# Minibinder substitutions against a BlaI/MecI/CopY family regulator

A lone tyrosine is the only aromatic residue at this site on the target, a BlaI/MecI/CopY family transcriptional regulator from Bacillota. It lies on a helix that, with nearby strand residues, forms the surface facing a 69-residue minibinder. All structures and outcomes here were computed, and none was checked by experiment.

Target sequence: MEKKEFNDCKNLSECESMIMKTIWDHGEDMSLSDLMEALRTRYGKDYARTTVSTFLLKLYDKGFARTYRKGRNTYICPLKTEEEYRQKLLQEEMDFWYQGRASNLVAALGNGNKISREDIKEIRRILDELDD

Starting binder sequence: SQEELLERIEKVFEKYRDLFKENGMLDTIIELYKMLLSAKGDPERFKTFAEQFMEYLEDAVEEILAKQQ

Predicted complex (target, then binder):
């Protein structure tokens, strides 16, 4: 049985990610009008209301956000925090590219990045503490 | 009931089928309807999605008609 196809519908598309990042940065429930304006000003995306509403329905199906009416306005409430999503995303990247091992990720960062030798030592110390 | 919610959605869809087709929305609406059907095993989730999908359809019709004039 193909137990875990890469068609896991909990992953966010690029546009779904932009929408969720915008909502999370807002810090409170966001009106659909404000979301559409923010997508236009931040990302240059001039989406029709029906297009954004389609994405919001898909985000509800994925468990990320829901909508509700307040007067004549539609508002969006996030159902997951940004921290929850970042942790999930990091774990999936580690599993896919780094065999689920944080040490492999740290090695990759050290090879192509400005991570100092002292930073690497500290990271290894933290990882050793987490293993037990 | 789930059957009643589906009948209401299907009535709106059939009433405005040509309008949705002319505006290139049929594939998206069919995809969303399939997503709704897949939620039947979770009654609360199904109801919430169905209600939001009904609002989506009604809003889409209003926007299309307003845009025509």
């Amino acid at each position: 049985m193909e137990k875990k196809e890469f068609n896991d519908c909990k992953n966010l598309s690029e546009c779904e990610s932009m929408i969720m990042k915008t909502i999370w940065d807002h810090g409170e429930d966001m009106s659909l009008s404000d979301l559409m304006e923010a997508l236009r000003t931040r990302y240059g995306k001039d989406y029709a209301r029906t297009t954004v509403s389609t994405f919001l329905l898909k985000l509800y199906d994925k468990g990320f956000a829901r909508t509700y009416r307040k007067g004549r306005n539609t508002y969006i409430c996030p159902l997951k925090t940004e921290e929850e999503y970042r942790q999930k995303l990091l774990q999936e990247e580690m599993d896919f590219w780094y065999q689920g091992r944080a040490s492999n990720l740290v090695a990759a960062l050290g090879n192509g990045n400005k991570i100092s030798r002292e930073d690497i030592k500290e990271i290894r110390r933290i990882l050793d503490e987490l293993d037990d | 009931s789930q059957e009643e919610l589906l009948e209401r959605i299907e009535k709106v869809f059939e009433k405005y089928r040509d309008l949705f087709k002319e505006n290139g929305m049929l594939d998206t609406i069919i995809e969303l309807y399939k997503m709704l059907l897949s939620a039947k095993g979770d009654p609360e989730r199904f109801k919430t999605f169905a209600e939001q999908f009904m609002e989506y359809l009604e809003d889409a019709v209003e926007e299309i008609l307003a845009k025509q004039q």

In the starting model, binder helices 2 and 3 lay against the target helix bearing that tyrosine, Tyr60, and helix 3 also reached the target's strand residues Thr67 and Arg69. Each trial made one binder substitution in the running best, initially the starting design.

1. E55N replaced a helix 3 glutamate that formed a salt bridge with target Arg69. Predicted affinity was higher, and the substitution was carried forward. Asn55 rested against Arg69, while new packing appeared between binder Met25 and target Thr50, and between binder Gln52 and target Thr67. The shorter, neutral side chain may have let the binder settle closer, outweighing the lost charge pair.

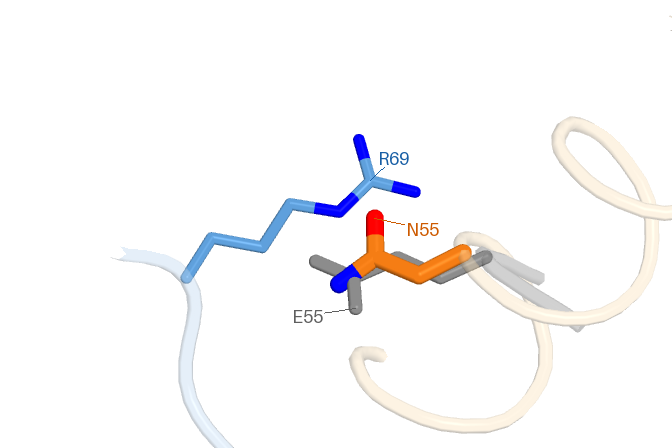
E55N beside target Arg69, with the old side chain in gray, the new one in orange and the target in blue. In every panel, a dashed line is a polar contact in that particular model; the discussion ignores those that don't recur across predictions.

2. Q52L changed a helix 3 glutamine that lay against target Thr67 and hydrogen-bonded to its backbone and side chain. Predicted affinity was far lower than for the running best, and the binder could not be placed reliably. Leucine is shorter than glutamine and branches earlier, so its shape may have suited this spot poorly.

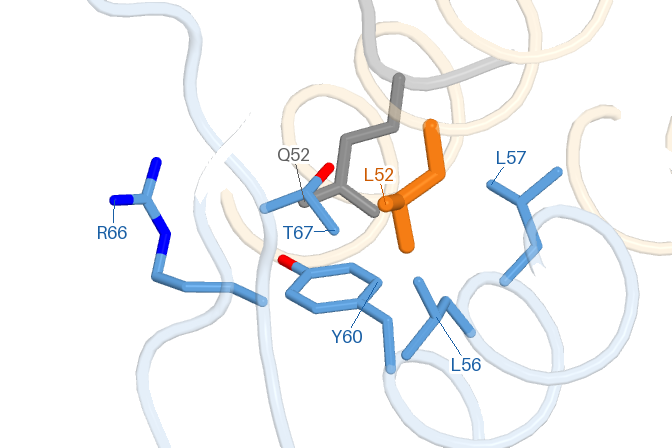
Q52L, superimposed on the earlier design's pose, with target Leu56, Leu57, Tyr60, Arg66 and Thr67.

3. Y56V removed a helix 3 tyrosine that covered target Thr50, Ser53, Thr54 and Leu57 and hydrogen-bonded to Thr54. The variant had much lower predicted affinity and no dependable binding mode. Valine is hydrophobic, but probably too small to span the stretch of target helix that the ring had covered.

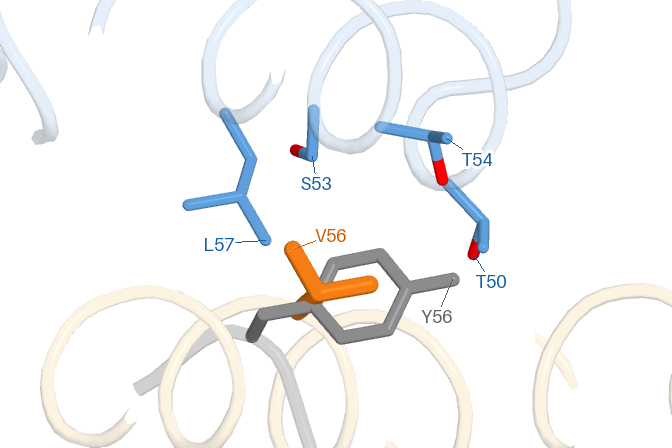
Y56V with target Thr50, Ser53, Thr54 and Leu57.

4. Q52Y put an aromatic ring in place of the glutamine bonded to target Thr67. Predicted affinity came out lower. Tyr52 kept the hydrogen bonds and packed against target Leu56, Leu57 and Thr67. Some contacts formed elsewhere, but binder Leu32 left target Thr54 and Leu57, and binder Met25 left target Thr50. Accommodating the rigid ring may have cost helix 2 part of its fit.

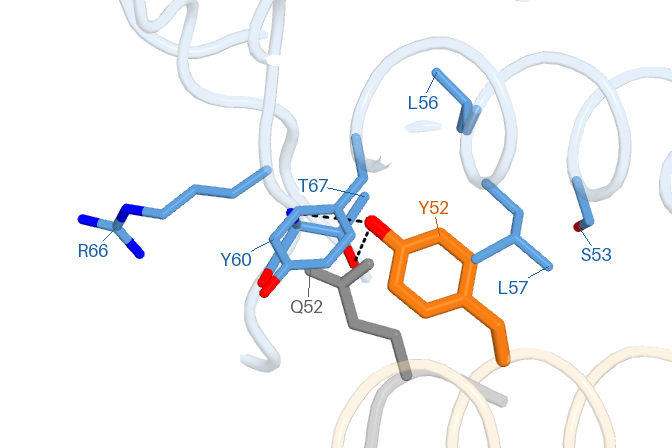
Q52Y among target Ser53, Leu56, Leu57, Tyr60, Arg66 and Thr67.

5. Y56A exchanged the tyrosine lying across target Thr50, Ser53, Thr54 and Leu57 for alanine. Predicted affinity fell far below that of the running best, and the modelled placement was uncertain. Because alanine favors helices, lost contact surface is a likelier explanation than damage to the binder's helix.

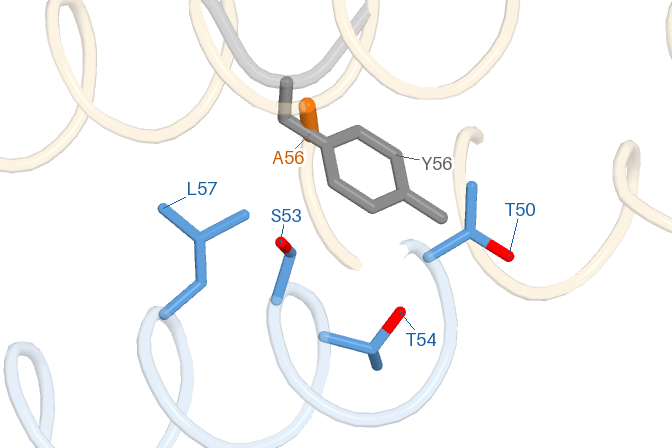
Y56A, overlaid on the earlier design's pose, with target Thr50, Ser53, Thr54 and Leu57.

6. T48E introduced a negative charge where a helix 3 threonine leaned on target Tyr60. The result was much lower predicted affinity, with no trustworthy pose from which to read contacts. A carboxylate may have been costly to shield from water beside the ring, or repelled by nearby target Asp61.

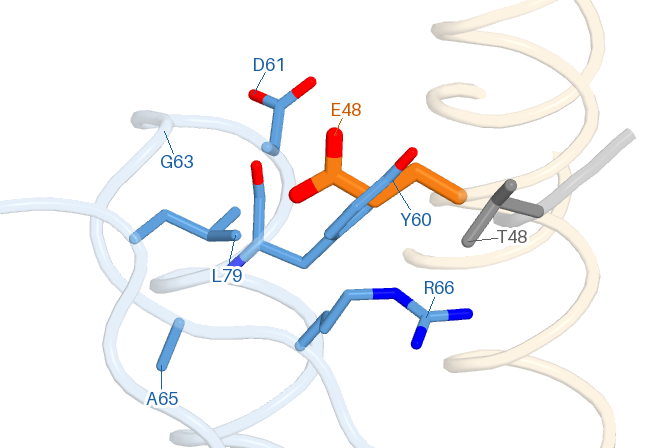
T48E, placed on the earlier design's pose, near target Tyr60, Asp61, Gly63, Ala65, Arg66 and Leu79.

7. Y56N substituted a small amide for the tyrosine that packed along the target helix and hydrogen-bonded to its Thr54. Predicted affinity was far lower, and no convincing complex emerged. Together with valine and alanine, this suggested that the position needed a large side chain, and that hydrogen-bonding ability alone was insufficient.

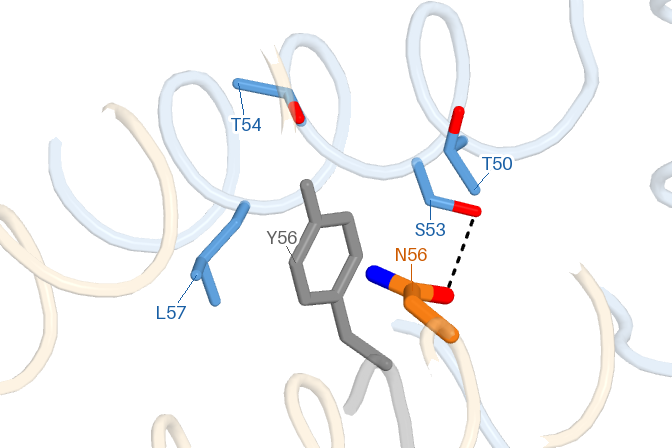
Y56N facing target Thr50, Ser53, Thr54 and Leu57.

8. A39K placed lysine at a helix 2 position where alanine had made no lasting contact with the target. This gave higher predicted affinity, and A39K joined E55N in the running best. Lys39 packed against target Asp61 and formed a salt bridge with it, probably because it had both the reach and the complementary charge. Binder Gln52 also gained contact with target Tyr60 and Arg66, although binder Leu32 left target Thr54 and binder Arg45 lost its hydrogen bond to the Asp61 backbone.

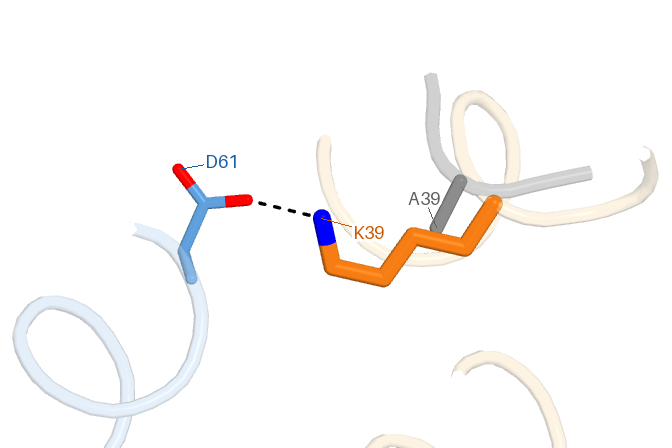
A39K beside target Asp61.

9. E62W swapped a helix 3 glutamate with no persistent target contact for tryptophan. Predicted affinity was lower than for the running best. Trp62 found no stable partner either, and packing was lost between binder Gln52 and target Thr67, and between binder Tyr56 and target Thr50. The contacts did not reveal how the substitution caused these distant changes.

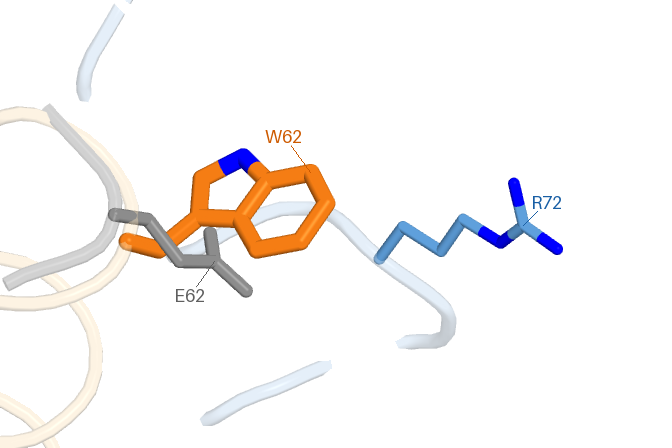
E62W with target Arg72.

10. D59E lengthened a helix 3 aspartate that, in the running best, formed salt bridges with target Arg49 and Arg69. The variant's predicted affinity was lower. Glu59 retained both bridges and added a hydrogen bond to target Thr74, but binder Gln52 and Asn55 lost their packing on target Thr67 and Arg69, respectively. The extra methylene may have nudged helix 3 away from the strand.

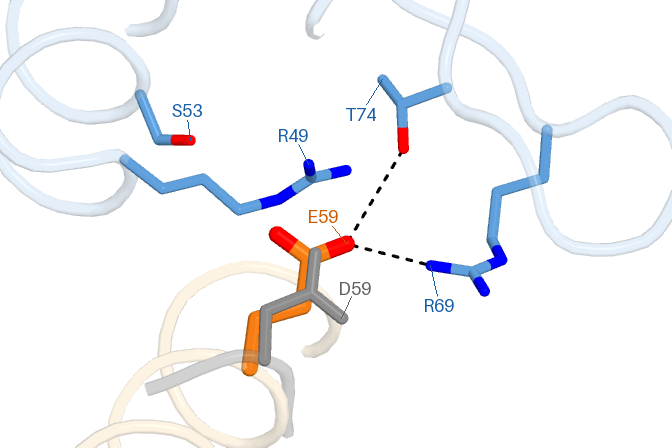
D59E among target Arg49, Ser53, Arg69 and Thr74.

11. F49W enlarged the helix 3 phenylalanine seated against target Leu57 and Tyr60. Predicted affinity was much lower. Trp49 touched both residues and added a hydrogen bond to the Leu57 backbone, while binder Lys39 stopped packing against target Asp61. The indole may have been too bulky, though these modest changes did not fully explain so large a drop.

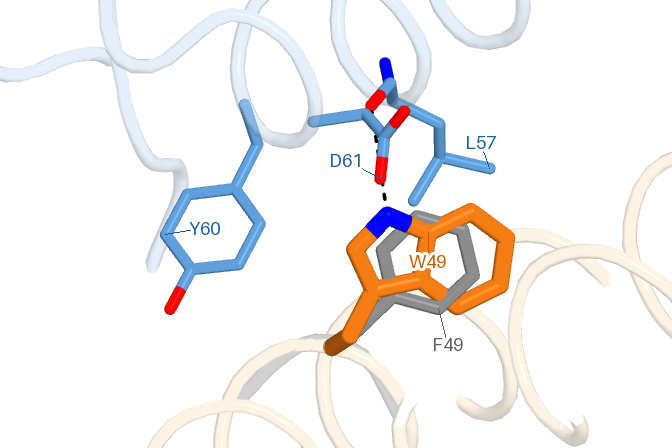
F49W with target Leu57, Tyr60 and Asp61.

12. Q52D put a short acid in place of the glutamine, which by now contacted target Tyr60 and Arg66 as well as Thr67. Far lower predicted affinity followed. Asp52 kept only a hydrogen bond to the Thr67 side chain, losing the backbone bond and the packing. It was probably too short to fill the space, and its charge poorly suited to partial burial.

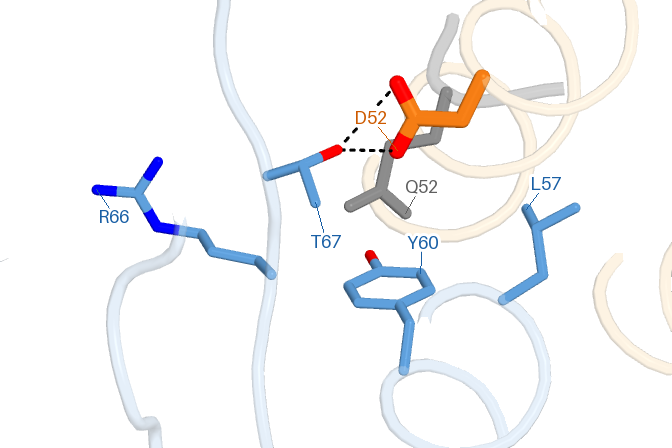
Q52D with target Leu57, Tyr60, Arg66 and Thr67.

13. F53L replaced a helix 3 phenylalanine that only grazed target Leu57. Predicted affinity was essentially unchanged, and the running best kept phenylalanine. Leu53 made similarly marginal contact, and binder Arg45 regained its hydrogen bond to the backbone of target Asp61. The ring apparently contributed little to the interface.

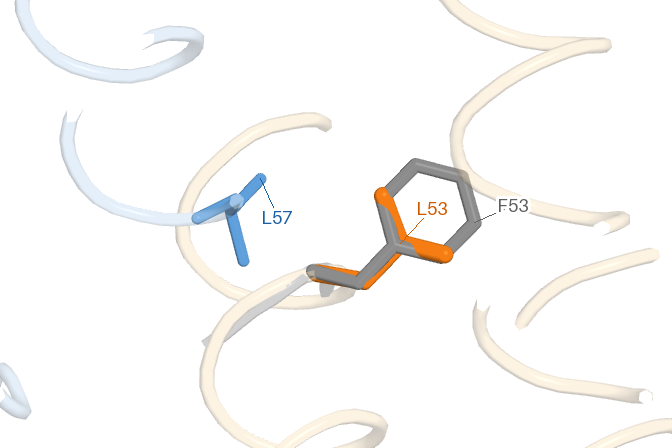
F53L beside target Leu57.

14. Q52V set a β-branched residue where glutamine met target Tyr60, Arg66 and Thr67. Predicted affinity dropped far below that of the running best, and the binder's position was left unresolved. As with leucine and aspartate, a short side chain that branches early probably could not reach across this part of the site.

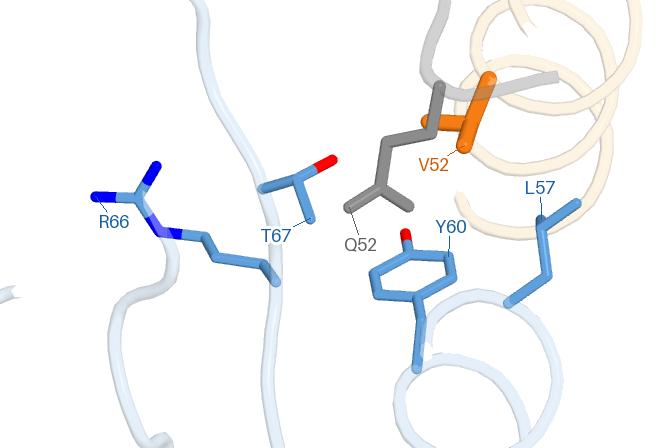
Q52V facing target Leu57, Tyr60, Arg66 and Thr67.

15. F49V put a smaller hydrophobic residue in place of the phenylalanine against target Leu57 and Tyr60. Predicted affinity was much lower. Val49 reached only Tyr60, and although binder Gln52 picked up Leu57, binder Met25, Thr28 and Lys39 all lost packing against the target. With the tryptophan result, this pointed to a space closely matched to phenylalanine.

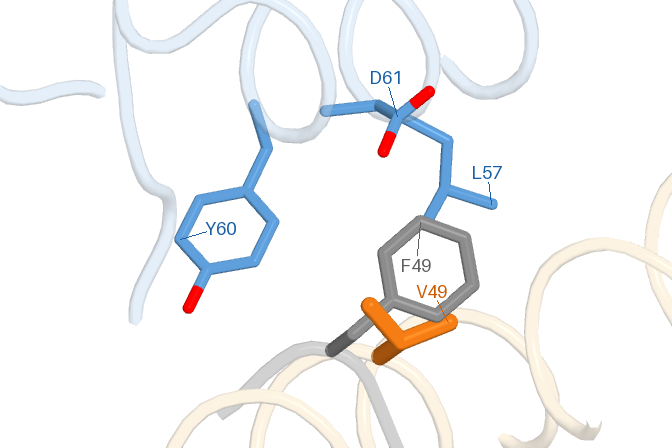
F49V with target Leu57, Tyr60 and Asp61.

16. M25L altered the helix 2 methionine resting on target Thr50. Predicted affinity stayed about level, so the substitution was not kept. Leu25 merely brushed Thr50, while binder Arg45 gained hydrogen bonds to the backbone of target Tyr60 and Asp61. Either the methionine contact mattered little or these changes offset one another.

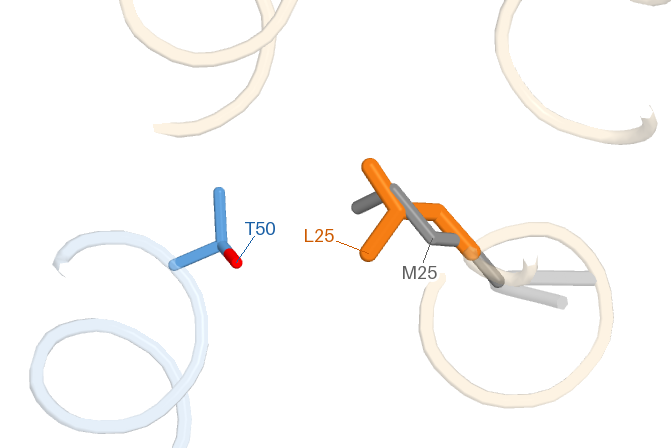
M25L beside target Thr50.

17. Q52M exchanged the glutamine that packed against target Tyr60, Arg66 and Thr67, and hydrogen-bonded to Thr67, for methionine. Predicted affinity was higher, and Q52M entered the running best. Met52 gave up the hydrogen bonds but kept the packing and extended it to target Leu57. Binder Arg45 gained packing on target Tyr60, and binder Glu63 a hydrogen bond to target Thr50. Meanwhile, binder Met25 and Thr28 lost their contacts, and binder Tyr56 its hydrogen bond to target Thr54. Methionine shares glutamine's length and flexibility, which suggested that reach and shape mattered more here than polarity.

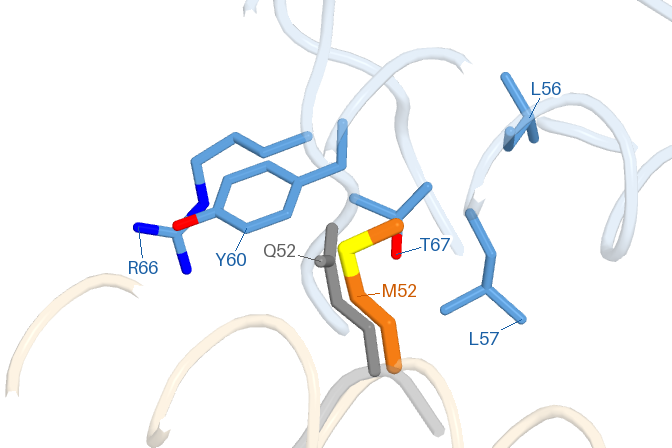
Q52M among target Leu56, Leu57, Tyr60, Arg66 and Thr67.

18. E58D shortened a helix 3 glutamate that had no regular partner on the target. Predicted affinity hardly moved, and the running best stood. Asp58 likewise made no sustained contact, so a substitution that preserved the charge probably left the interface undisturbed.

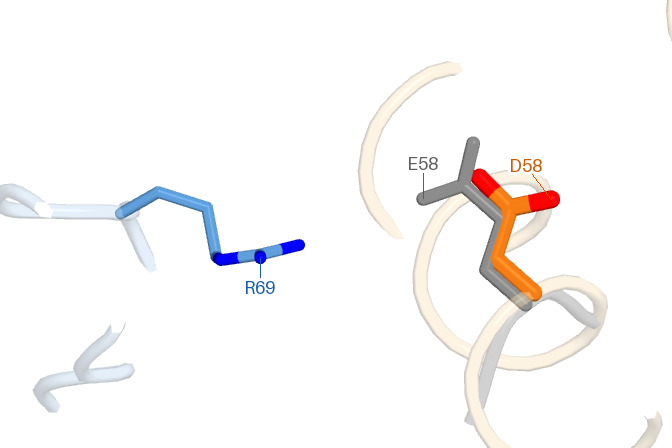
E58D with target Arg69.

The best design overall was E55N/A39K/Q52M, with far higher predicted affinity than the start and a confidently modelled interface.

Final binder sequence: SQEELLERIEKVFEKYRDLFKENGMLDTIIELYKMLLSKKGDPERFKTFAEMFMNYLEDAVEEILAKQQ

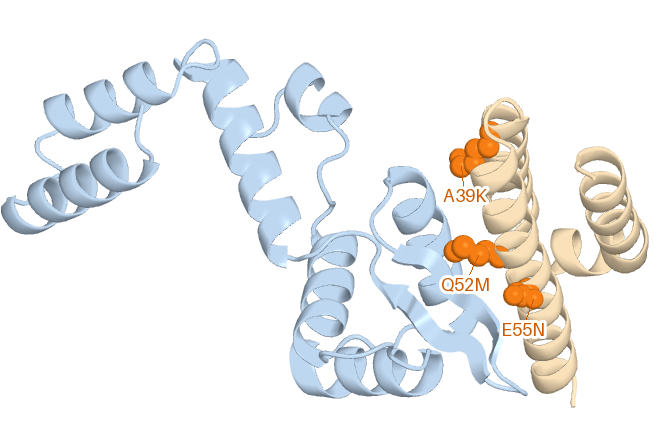
The whole final complex, with the target in pale blue, the binder in pale orange and the side chains of E55N/A39K/Q52M as orange spheres.

The predictions favored a closely fitted hydrophobic center on binder helix 3, covering target Leu57 and Tyr60. Binder position 49 did best with phenylalanine, and both a larger and a smaller residue were strongly disfavored. Position 52 called for a long, flexible side chain reaching target Arg66 and Thr67, with methionine ahead of glutamine. Position 56 favored tyrosine over every small replacement, probably for its ring, since the final model lacked its hydrogen bond to target Thr54. At position 48, beside target Tyr60, threonine was much preferred to glutamate.

Around that center, the predictions favored polar residues of suitable length: binder Lys39 against target Asp61, binder Asn55 against target Arg69, and binder Asp59 against target Arg49. Binder Glu31, Leu32, Arg45 and Glu63 also contacted the target but were never varied, while positions 25, 53 and 58 tolerated conservative substitutions. The changes to avoid on the binder, by these predictions, were shrinking Phe49 or Tyr56, short or early-branching residues at 52, glutamate at 48 or 59, and tryptophan at 49 or 62. An added hydrogen bond was a poor guide by itself, as several variants gained one, lost packing elsewhere and had lower predicted affinity.